The starting design is a 117-residue nanobody (VHH) directed at a PPC domain-containing protein from the Parcubacteria group.

Target sequence: MKHLLSNPWHEIVRFDRGEEAVAALAAFVKESNIRAGWIFAIGSADMVELSYYDTKKRAYARRTFREFLEVVGVSGNISWRSGEPALHLLGSFGRTDYSTVSGHIHSLQSAATLEVFIHKIDGELTRAQDSGTGLTLLQ

Starting design: QVQLAESGGGLVQPGGSLRLSCSASGGLFGVFDLGWYRQAPGKQRELVASILGSWDGATNYADSVKGRFTISRDNVEKRVYLEMNNLKPEDTAVYYCNAYRAGKNYWGQGTQVTVSS

Computed backbone of the complex, before any changes:
């Protein structure tokens, strides 16, 4: 992971070929003490692990895609849960046939480059599990 | 690299309770999916319970243990727990702590649980 720009409001980082972004961003957010923010990214991936929440089962269905993918976009936020960063990331990924796969991102490996823009919010956001929905919600 | 160590196994009577603990070292603990698996003699290792390391921390249980077992994690202390209540002879197995991330699994060495009258 390369640090390209840092100021009071923004952190810009780049991932190179073969680097897994989600764990590295979580570590960076923790080390930099970023308590709230937005994450946006574009680039390419050769592996993404996606899920969706099945409300009937109250569980996630998860799938790994191991292929070249255009990262059309990652949208997410930064909060904290139980003393650790909680990165809530969703994305859309273009396949070589121009079809798209989308969902919650659990892991994402850069194929050539992944450009990540972090907008820092002055303040703190936390998450906790909601008994009514079974989801871990912003508080 | 993650290293895992289980404790809390032992011999217990049917209907009894045990609490398993697993300590972890290395890595950013909060991003790992954590779980407990078990393996009885002559059987394949099976999932007992899991707790996700994603932003939501969702839990999942094998049907055979729902309502009797509870998984939890402490990200500050880097521990995962399994509370086992109303234990039955069929719960007898070696219990393994597991951590999963991005296609990689890390395993503890296991702790024996024996439920016998």
């Amino acid at each position: 992971m390369k640090h390209l720009l840092s100021n009071p409001w923004h952190e810009i980082v780049r991932f190179d070929r073969g680097e897994e972004a989600v764990a590295a961003l979580a570590a960076f957010v923790k080390e930099s003490n970023i308590r709230a923010g937005w994450i946006f990214a574009i680039g390419s991936a050769d592996m993404v692990e996606l899920s969706y929440y099945d409300t009937k089962k109250r569980a996630y269905a998860r799938r790994t895609f191991r292929e070249f993918l255009e990262v059309v976009g990652v949208s997410g936020n930064i909060s904290w849960r139980s003393g650790e960063p909680a990165l809530h990331l969703l994305g859309s990924f273009g396949r070589t046939d121009y079809s798209t796969v989308s969902g919650h991102i659990h892991s994402l490996q850069s194929a050539a480059t992944l450009e990540v823009f972090i907008h820092k919010i002055d303040g703190e956001l936390t998450r906790a599990q909601d008994s009514g929905t079974g989801l871990t919600l912003l508080q | 690299q993650v290293q895992l160590a289980e404790s809390g196994g032992g011999l217990v009577q049917p209907g009894g309770s045990l609490r398993l603990s697993c300590s972890a070292s290395g890595g950013l603990f909060g991003v790992f999916d954590l779980g407990w698996y078990r393996q009885a003699p002559g059987k394949q290792r099976e999932l007992v319970a899991s707790i996700l390391g994603s932003w939501d921390g969702a839990t999942n249980y094998a049907d055979s243990v729902k309502g009797r077992f509870t998984i939890s994690r402490d990200n500050v202390e880097k521990r995962v727990y399994l509370e086992m209540n109303n234990l039955k002879p069929e719960d007898t197995a070696v219990y393994y702590c597991n951590a999963y991330r991005a296609g990689k699994n890390y395993w503890g060495q296991g702790t024996q649980v024996t439920v016998s009258s």

All structures and effects on binding described here are computed estimates, presumably reasonable, and none has been measured. Numbering runs sequentially along each chain, not by an antibody scheme.

In CDR1, L28 and V31 rest on a target helix at A23, A26 and A27, while D33 forms a salt bridge with target R62. In CDR2, W55, D56 and A58 gather around target Y60, and W55 extends across the strand residues nearby. In CDR3, Y100 and R101 pair with target E49 and E20, respectively. Framework N75 lies against target E84. Each mutant is built on and compared with the template, the best design so far, which is initially this one.

## Mutant 1: D33→W

The edit puts a bulky aromatic in place of the CDR1 carboxylate that pairs with target R62. As a result, predicted affinity falls sharply. The mutant has no reliable bound pose, but loss of the charge pair and added bulk are both plausible causes.

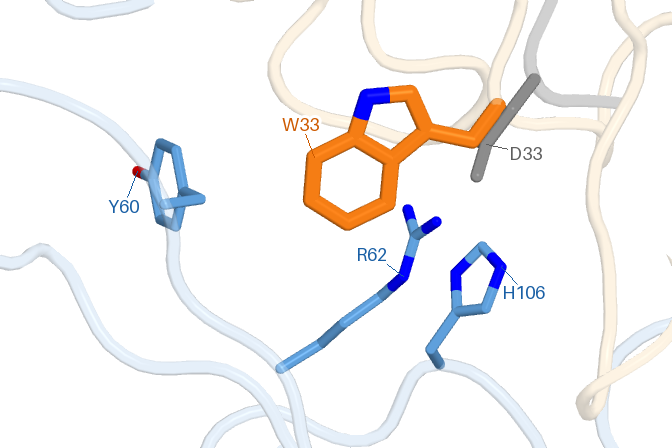
D33→W near target Y60, R62 and H106, with the old side chain gray, the new one orange and target residues blue. In every panel, a dashed line is a polar contact in that particular model; some don't hold up in repeat predictions, and the text doesn't count them.

## Mutant 2: L28→F and V31→F

On the target helix, the binder's L28 touches A26 and A27, and its V31 touches A23. Once both become phenylalanine, the binder is expected to grip far more loosely than the template. No dependable pose emerges. The rings may be too large to sit against this helix, though neither edit can be blamed individually.

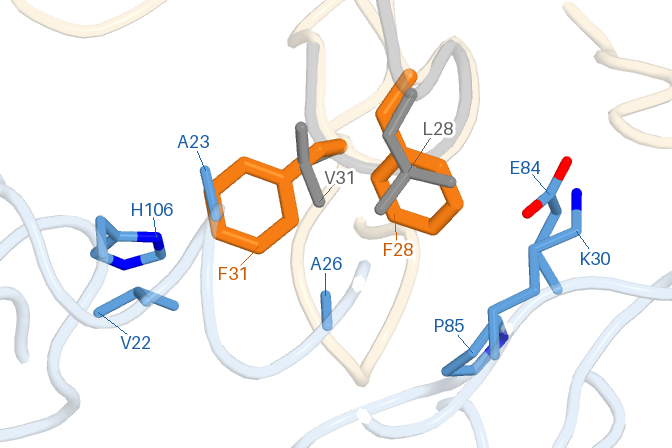
L28→F and V31→F with target V22, A23, A26 and K30.

## Mutant 3: S54→Y

S54, in CDR2, only grazes target H106. The tyrosine mutant, set against the template, is a weaker predicted binder. Its placement on the target is uncertain, and a large ring may simply not fit where serine does.

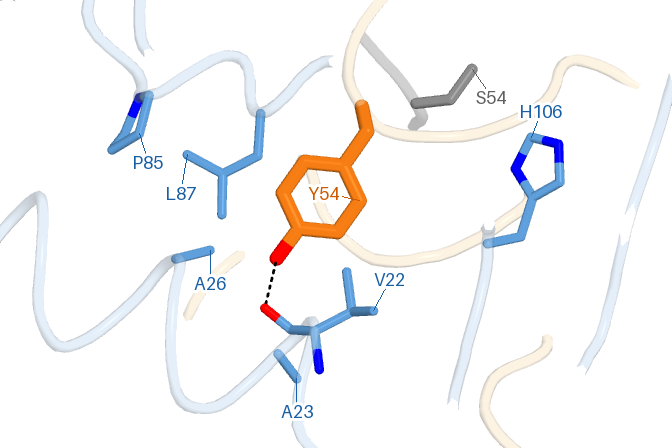
S54→Y with target V22, P85, L87 and H106.

## Mutant 4: W55→Y

The indole of W55 spans target Y60, A86, L87, H88 and H104. Taken on its own, W55→Y appears neutral for predicted binding. The tyrosine keeps target A86 and H88, gives up the rest and reaches R127, which suggests that a smaller aromatic can serve here. The template is retained.

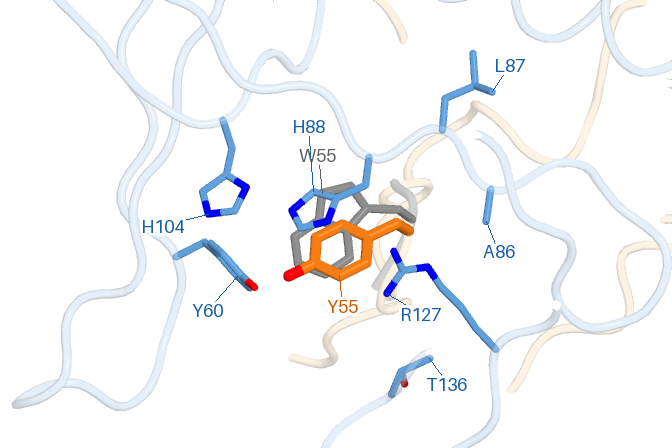
W55→Y with target Y60, A86, H88, H104 and R127.

## Mutant 5: L28→M

This edit exchanges the branched leucine lying on target A26 and A27 for a flexible chain of similar size. The mutant is predicted to bind about as well as the template. M28 touches only target A26, so modest nonpolar cover of the helix seems sufficient. The edit is not kept.

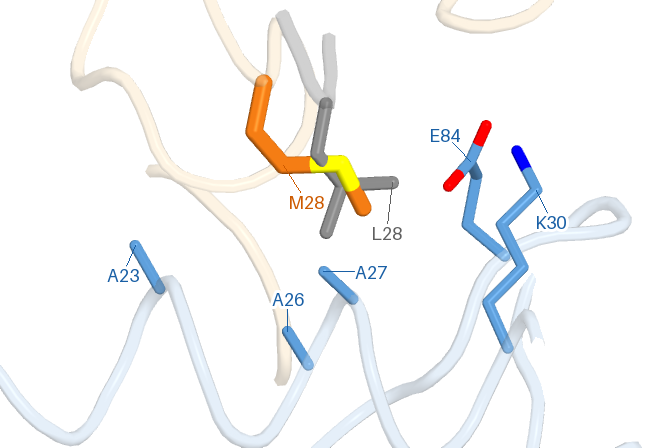
L28→M beside target A23, A26, A27 and K30.

## Mutant 6: S54→D

A carboxylate replaces the serine at the fringe of target H106. Computed affinity holds, and the template stands. D54 makes fuller contact with that histidine without evident benefit. Together with the tyrosine result, this suggests that the position tolerates charge more readily than bulk.

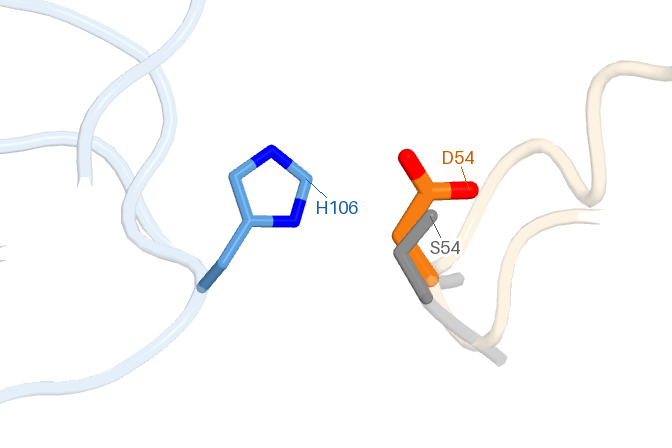
S54→D next to target H106.

## Mutant 7: Y100→F

Y100, in CDR3, leans on target E49 and hydrogen-bonds to it. With the hydroxyl removed, the binder is expected to grip more loosely than the template. The pose is unresolved, but because the ring is preserved, the lost hydrogen bond is the likeliest explanation.

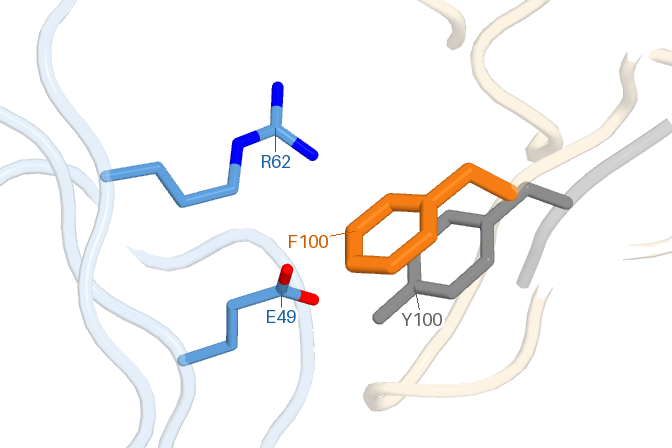
Y100→F with target E49 and R62.

## Mutant 8: L52→Y

L52, in CDR2, makes only glancing contact with target Y60 and R62. Set against the template, the tyrosine mutant is an equivalent binder in the prediction. Its ring settles against target Y60, R62 and H106, so there seems to be room for it, but the extra contact brings no clear gain. L52 stays.

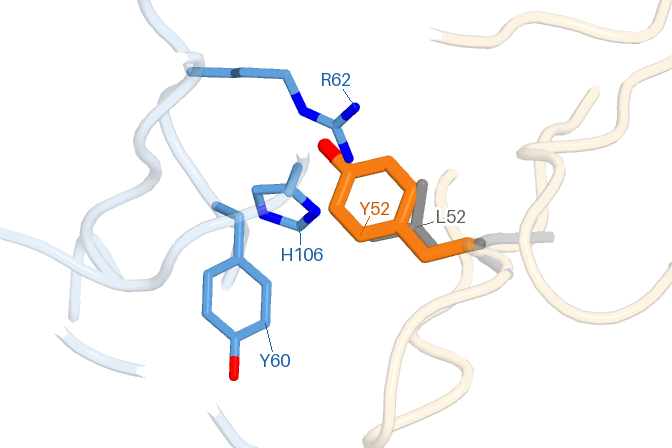
L52→Y among target Y60, R62 and H106.

## Mutant 9: W55→Y and D56→F

W55 covers target Y60, A86, L87, H88 and H104. D56 rests against and hydrogen-bonds to target Y60, and also makes a backbone hydrogen bond to target T136. Together, the edits appear to favor predicted binding strongly, and this mutant becomes the template.

F56 lies against target Y60, H104 and H106. Y55 contacts target A86, H88 and R127, hydrogen-bonds to H88 and takes up a backbone bond to T136. Since W55→Y alone is neutral, the gain seems to require F56, possibly in cooperation with Y55. A phenyl ring probably suits this cluster of tyrosine and histidines better than a carboxylate, which is costly to remove from water.

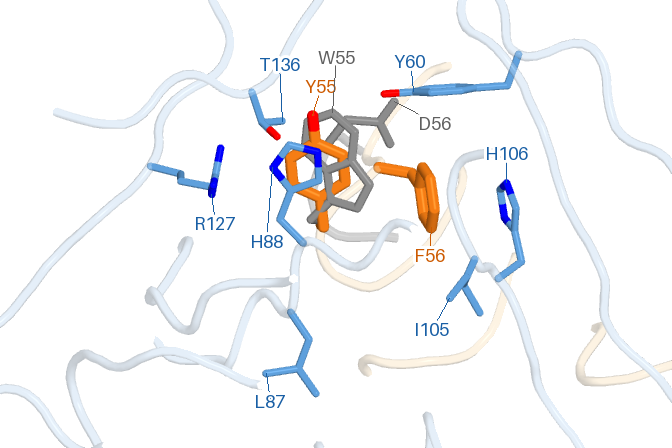
W55→Y and D56→F with target Y60, H88, H106, R127 and T136.

## Mutant 10: Y55→V and R101→V

Y55 occupies the target patch around A86, H88 and R127. R101 forms a salt bridge with target E20 and a hydrogen bond to the backbone of target H106. The double valine mutant is predicted to be a far worse binder than the template.

V55 still reaches target L87, H88 and R127 and keeps the backbone bond to T136, but loses the bond to H88. V101 merely brushes target A23. New contacts elsewhere, including the binder's A102 on target E20, evidently do not compensate. Either shortened side chain could be responsible.

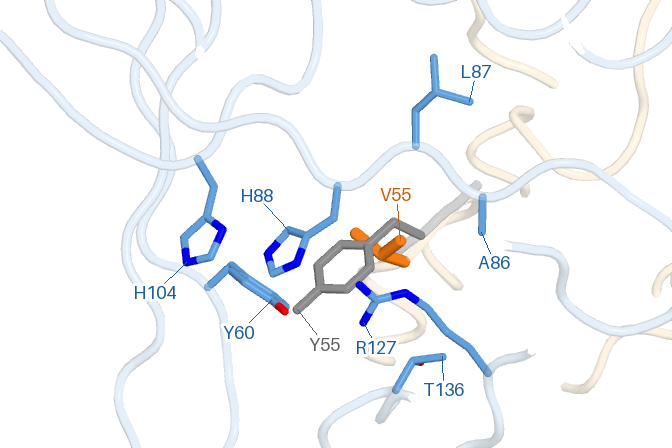
Y55→V with target A86, L87, H88, R127 and T136.

## Mutant 11: F56→H and G57→D

F56 sits against target Y60, H104 and H106, while G57 lies at the edge of target R81 and Q129. As a result of the two edits, predicted affinity decreases.

H56 keeps target Y60 but turns toward L135 and T136, hydrogen-bonding to the latter, and D57 forms a salt bridge with target R81. These polar gains may not repay the departure of residue 56 from the target histidines and the loss of Y55's backbone bond to target T136. Losing glycine's flexibility could also contribute.

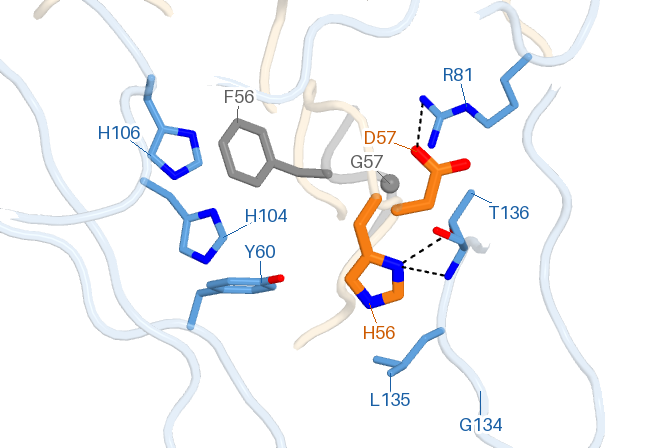
F56→H and G57→D with target Y60, R81, H104, H106 and T136.

## Mutant 12: Y55→W and Y100→W

The binder's Y55 hydrogen-bonds to target H88, and its Y100 to target E49. Once both are tryptophan, the modelled grip is far looser than the template's.

W55 keeps the tyrosine's contacts and adds target Y60, L87 and H104. W100 still touches target E49 but no longer bonds to it. That loss echoes Y100→F and is a plausible cause, although W55 might also crowd the neighboring F56.

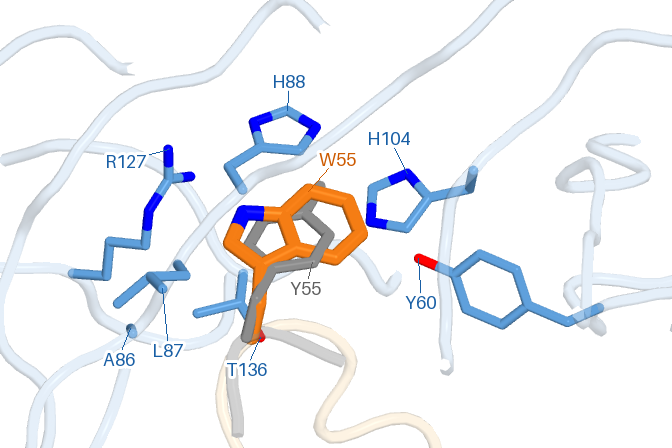
Y55→W with target Y60, L87, H88, H104 and R127.

## Mutant 13: R101→H

An imidazole replaces the arginine that pairs with target E20 and bonds to the backbone of target H106. Set against the template, this mutant is a stronger predicted binder, and it becomes the new template.

H101 hydrogen-bonds to target E20 and nestles against E20, V22 and A23, where a loop meets the helix. The binder's A102 also gains contact with target E20. A compact ring that offers both a polar bond and close packing apparently outweighs the salt bridge of a long, flexible chain.

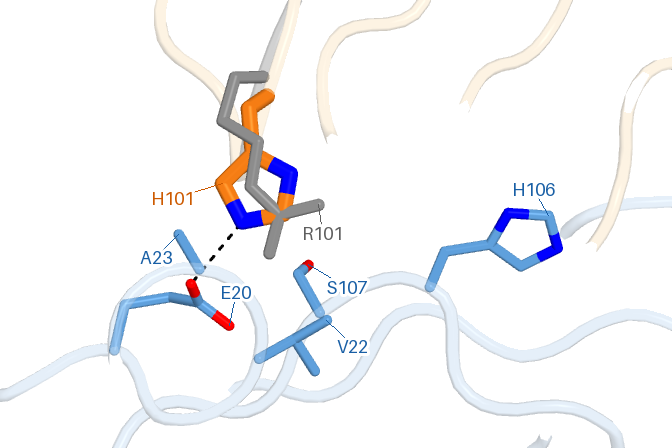
R101→H with target E20, V22, A23 and H106.

## Mutant 14: L52→N

In the current template, L52 lightly touches target Y60, R62 and H106. Taken on its own, L52→N appears strongly unfavorable for predicted binding. N52 still skims target Y60 and R62, so the contacts do little to explain the drop. Given that tyrosine is tolerated in the starting design, the position may need a sizeable, largely nonpolar side chain to support CDR2.

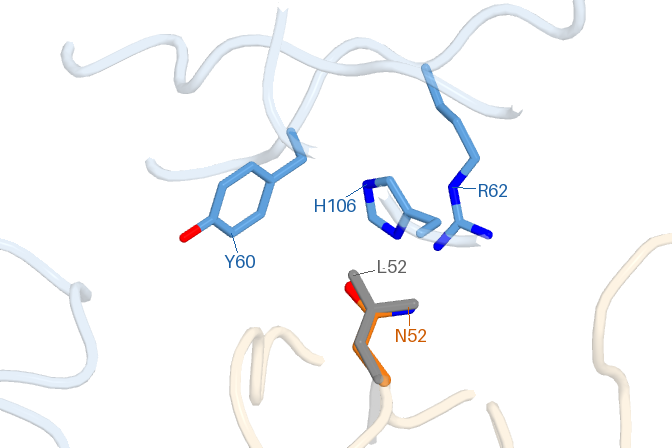
L52→N near target Y60, R62 and H106.

## Mutant 15: A58→P

A58, in CDR2, rests on target Y60. The proline mutant is predicted to bind far worse than the template. P58 keeps that contact, but F56 leaves target H106 and gains L135, H101 loses target A23, and A102 loses target E20. Proline's constrained backbone may reshape the loop and tilt the whole binder.

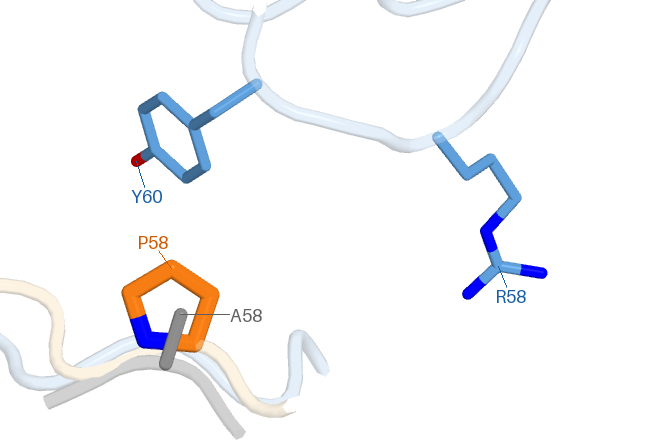
A58→P beside target R58 and Y60.

## Mutant 16: L52→I and Y55→L

L52 borders target Y60, R62 and H106. In this template, Y55 lies against target H88, R127 and T136, with a backbone bond to T136. With both edits, computed affinity drops steeply.

I52 contacts target Y60, while L55 touches target L87, H88 and R127 and preserves the backbone bond. So little is lost that the contacts give no clear explanation. As in the V55 mutant, the missing aromatic ring may matter, but the altered branching at position 52 could too.

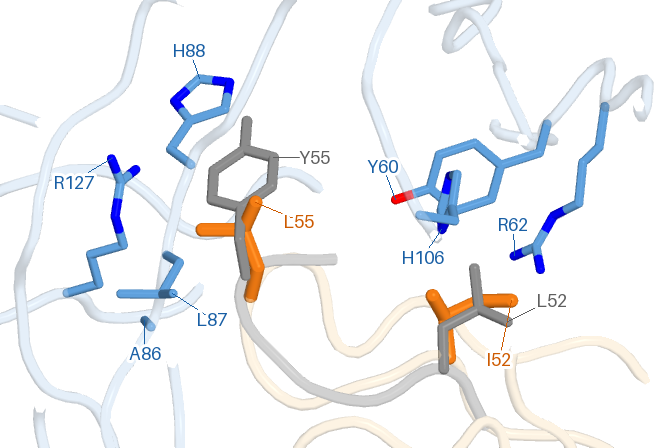
L52→I and Y55→L with target Y60, R62, L87, H88 and R127.

## Mutant 17: G53→D and H101→V

G53, in CDR2, has no persistent target contact, whereas H101 bonds to target E20 and fits against V22 and A23. Once the edits are made, the binder is expected to hold the target far more loosely than the template does.

D53 only grazes target H106, V101 scarcely reaches target A23, and V31 loses its contact with that alanine. Valine cannot hydrogen-bond to target E20 through its side chain, which is a likely cost, although replacing the glycine may also strain CDR2.

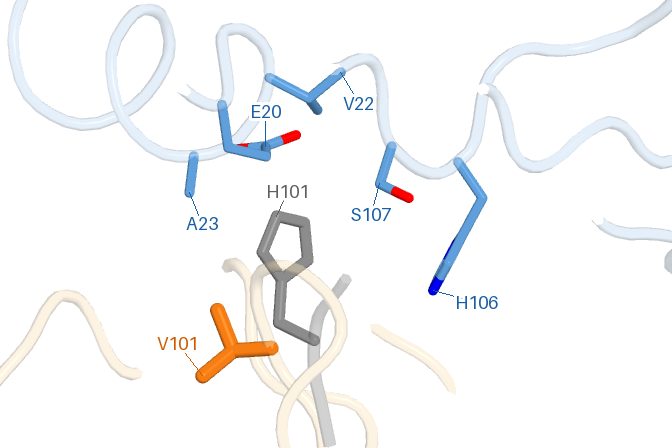
H101→V with target E20, V22, A23 and H106.

## The best design and what the target favors

The best design is mutant 13, which carries W55→Y, D56→F and R101→H. It is predicted to bind far better than the starting design, with moderate confidence in the modelled interface.

Final design: QVQLAESGGGLVQPGGSLRLSCSASGGLFGVFDLGWYRQAPGKQRELVASILGSYFGATNYADSVKGRFTISRDNVEKRVYLEMNNLKPEDTAVYYCNAYHAGKNYWGQGTQVTVSS

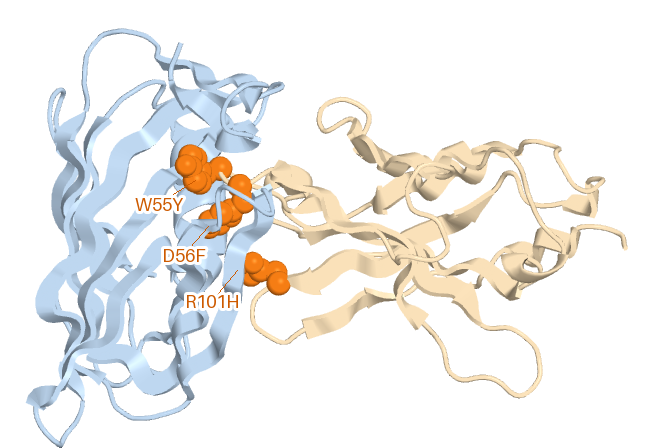
The whole final complex, with the target pale blue, the binder pale orange and the side chains that differ from the start as orange spheres.

The predictions favor a pair of aromatics in CDR2: tyrosine at binder position 55 against target H88 and R127, and phenylalanine at 56 against target Y60, H104 and H106, both making backbone hydrogen bonds to target T136. Around this core, they favor side chains matched to the target's charged groups, with D33 at target R62, Y100 and its hydroxyl at target E49, and H101 at target E20 and the adjoining helix. Moderately sized nonpolar residues at binder positions 28 and 31 appear adequate for the helix alanines.

The predictions disfavor tryptophan at binder position 33, asparagine at 52, tyrosine at 54, proline at 58 and phenylalanine at 100. Phenylalanines at 28 and 31, aliphatic residues at 55, valine at 101 and aspartate in place of G53 or G57 are also suspect, though these occur only in paired edits. Extra contacts or a new salt bridge do not by themselves improve predicted binding, and the favored designs keep the aromatic core and its polar partners in place together.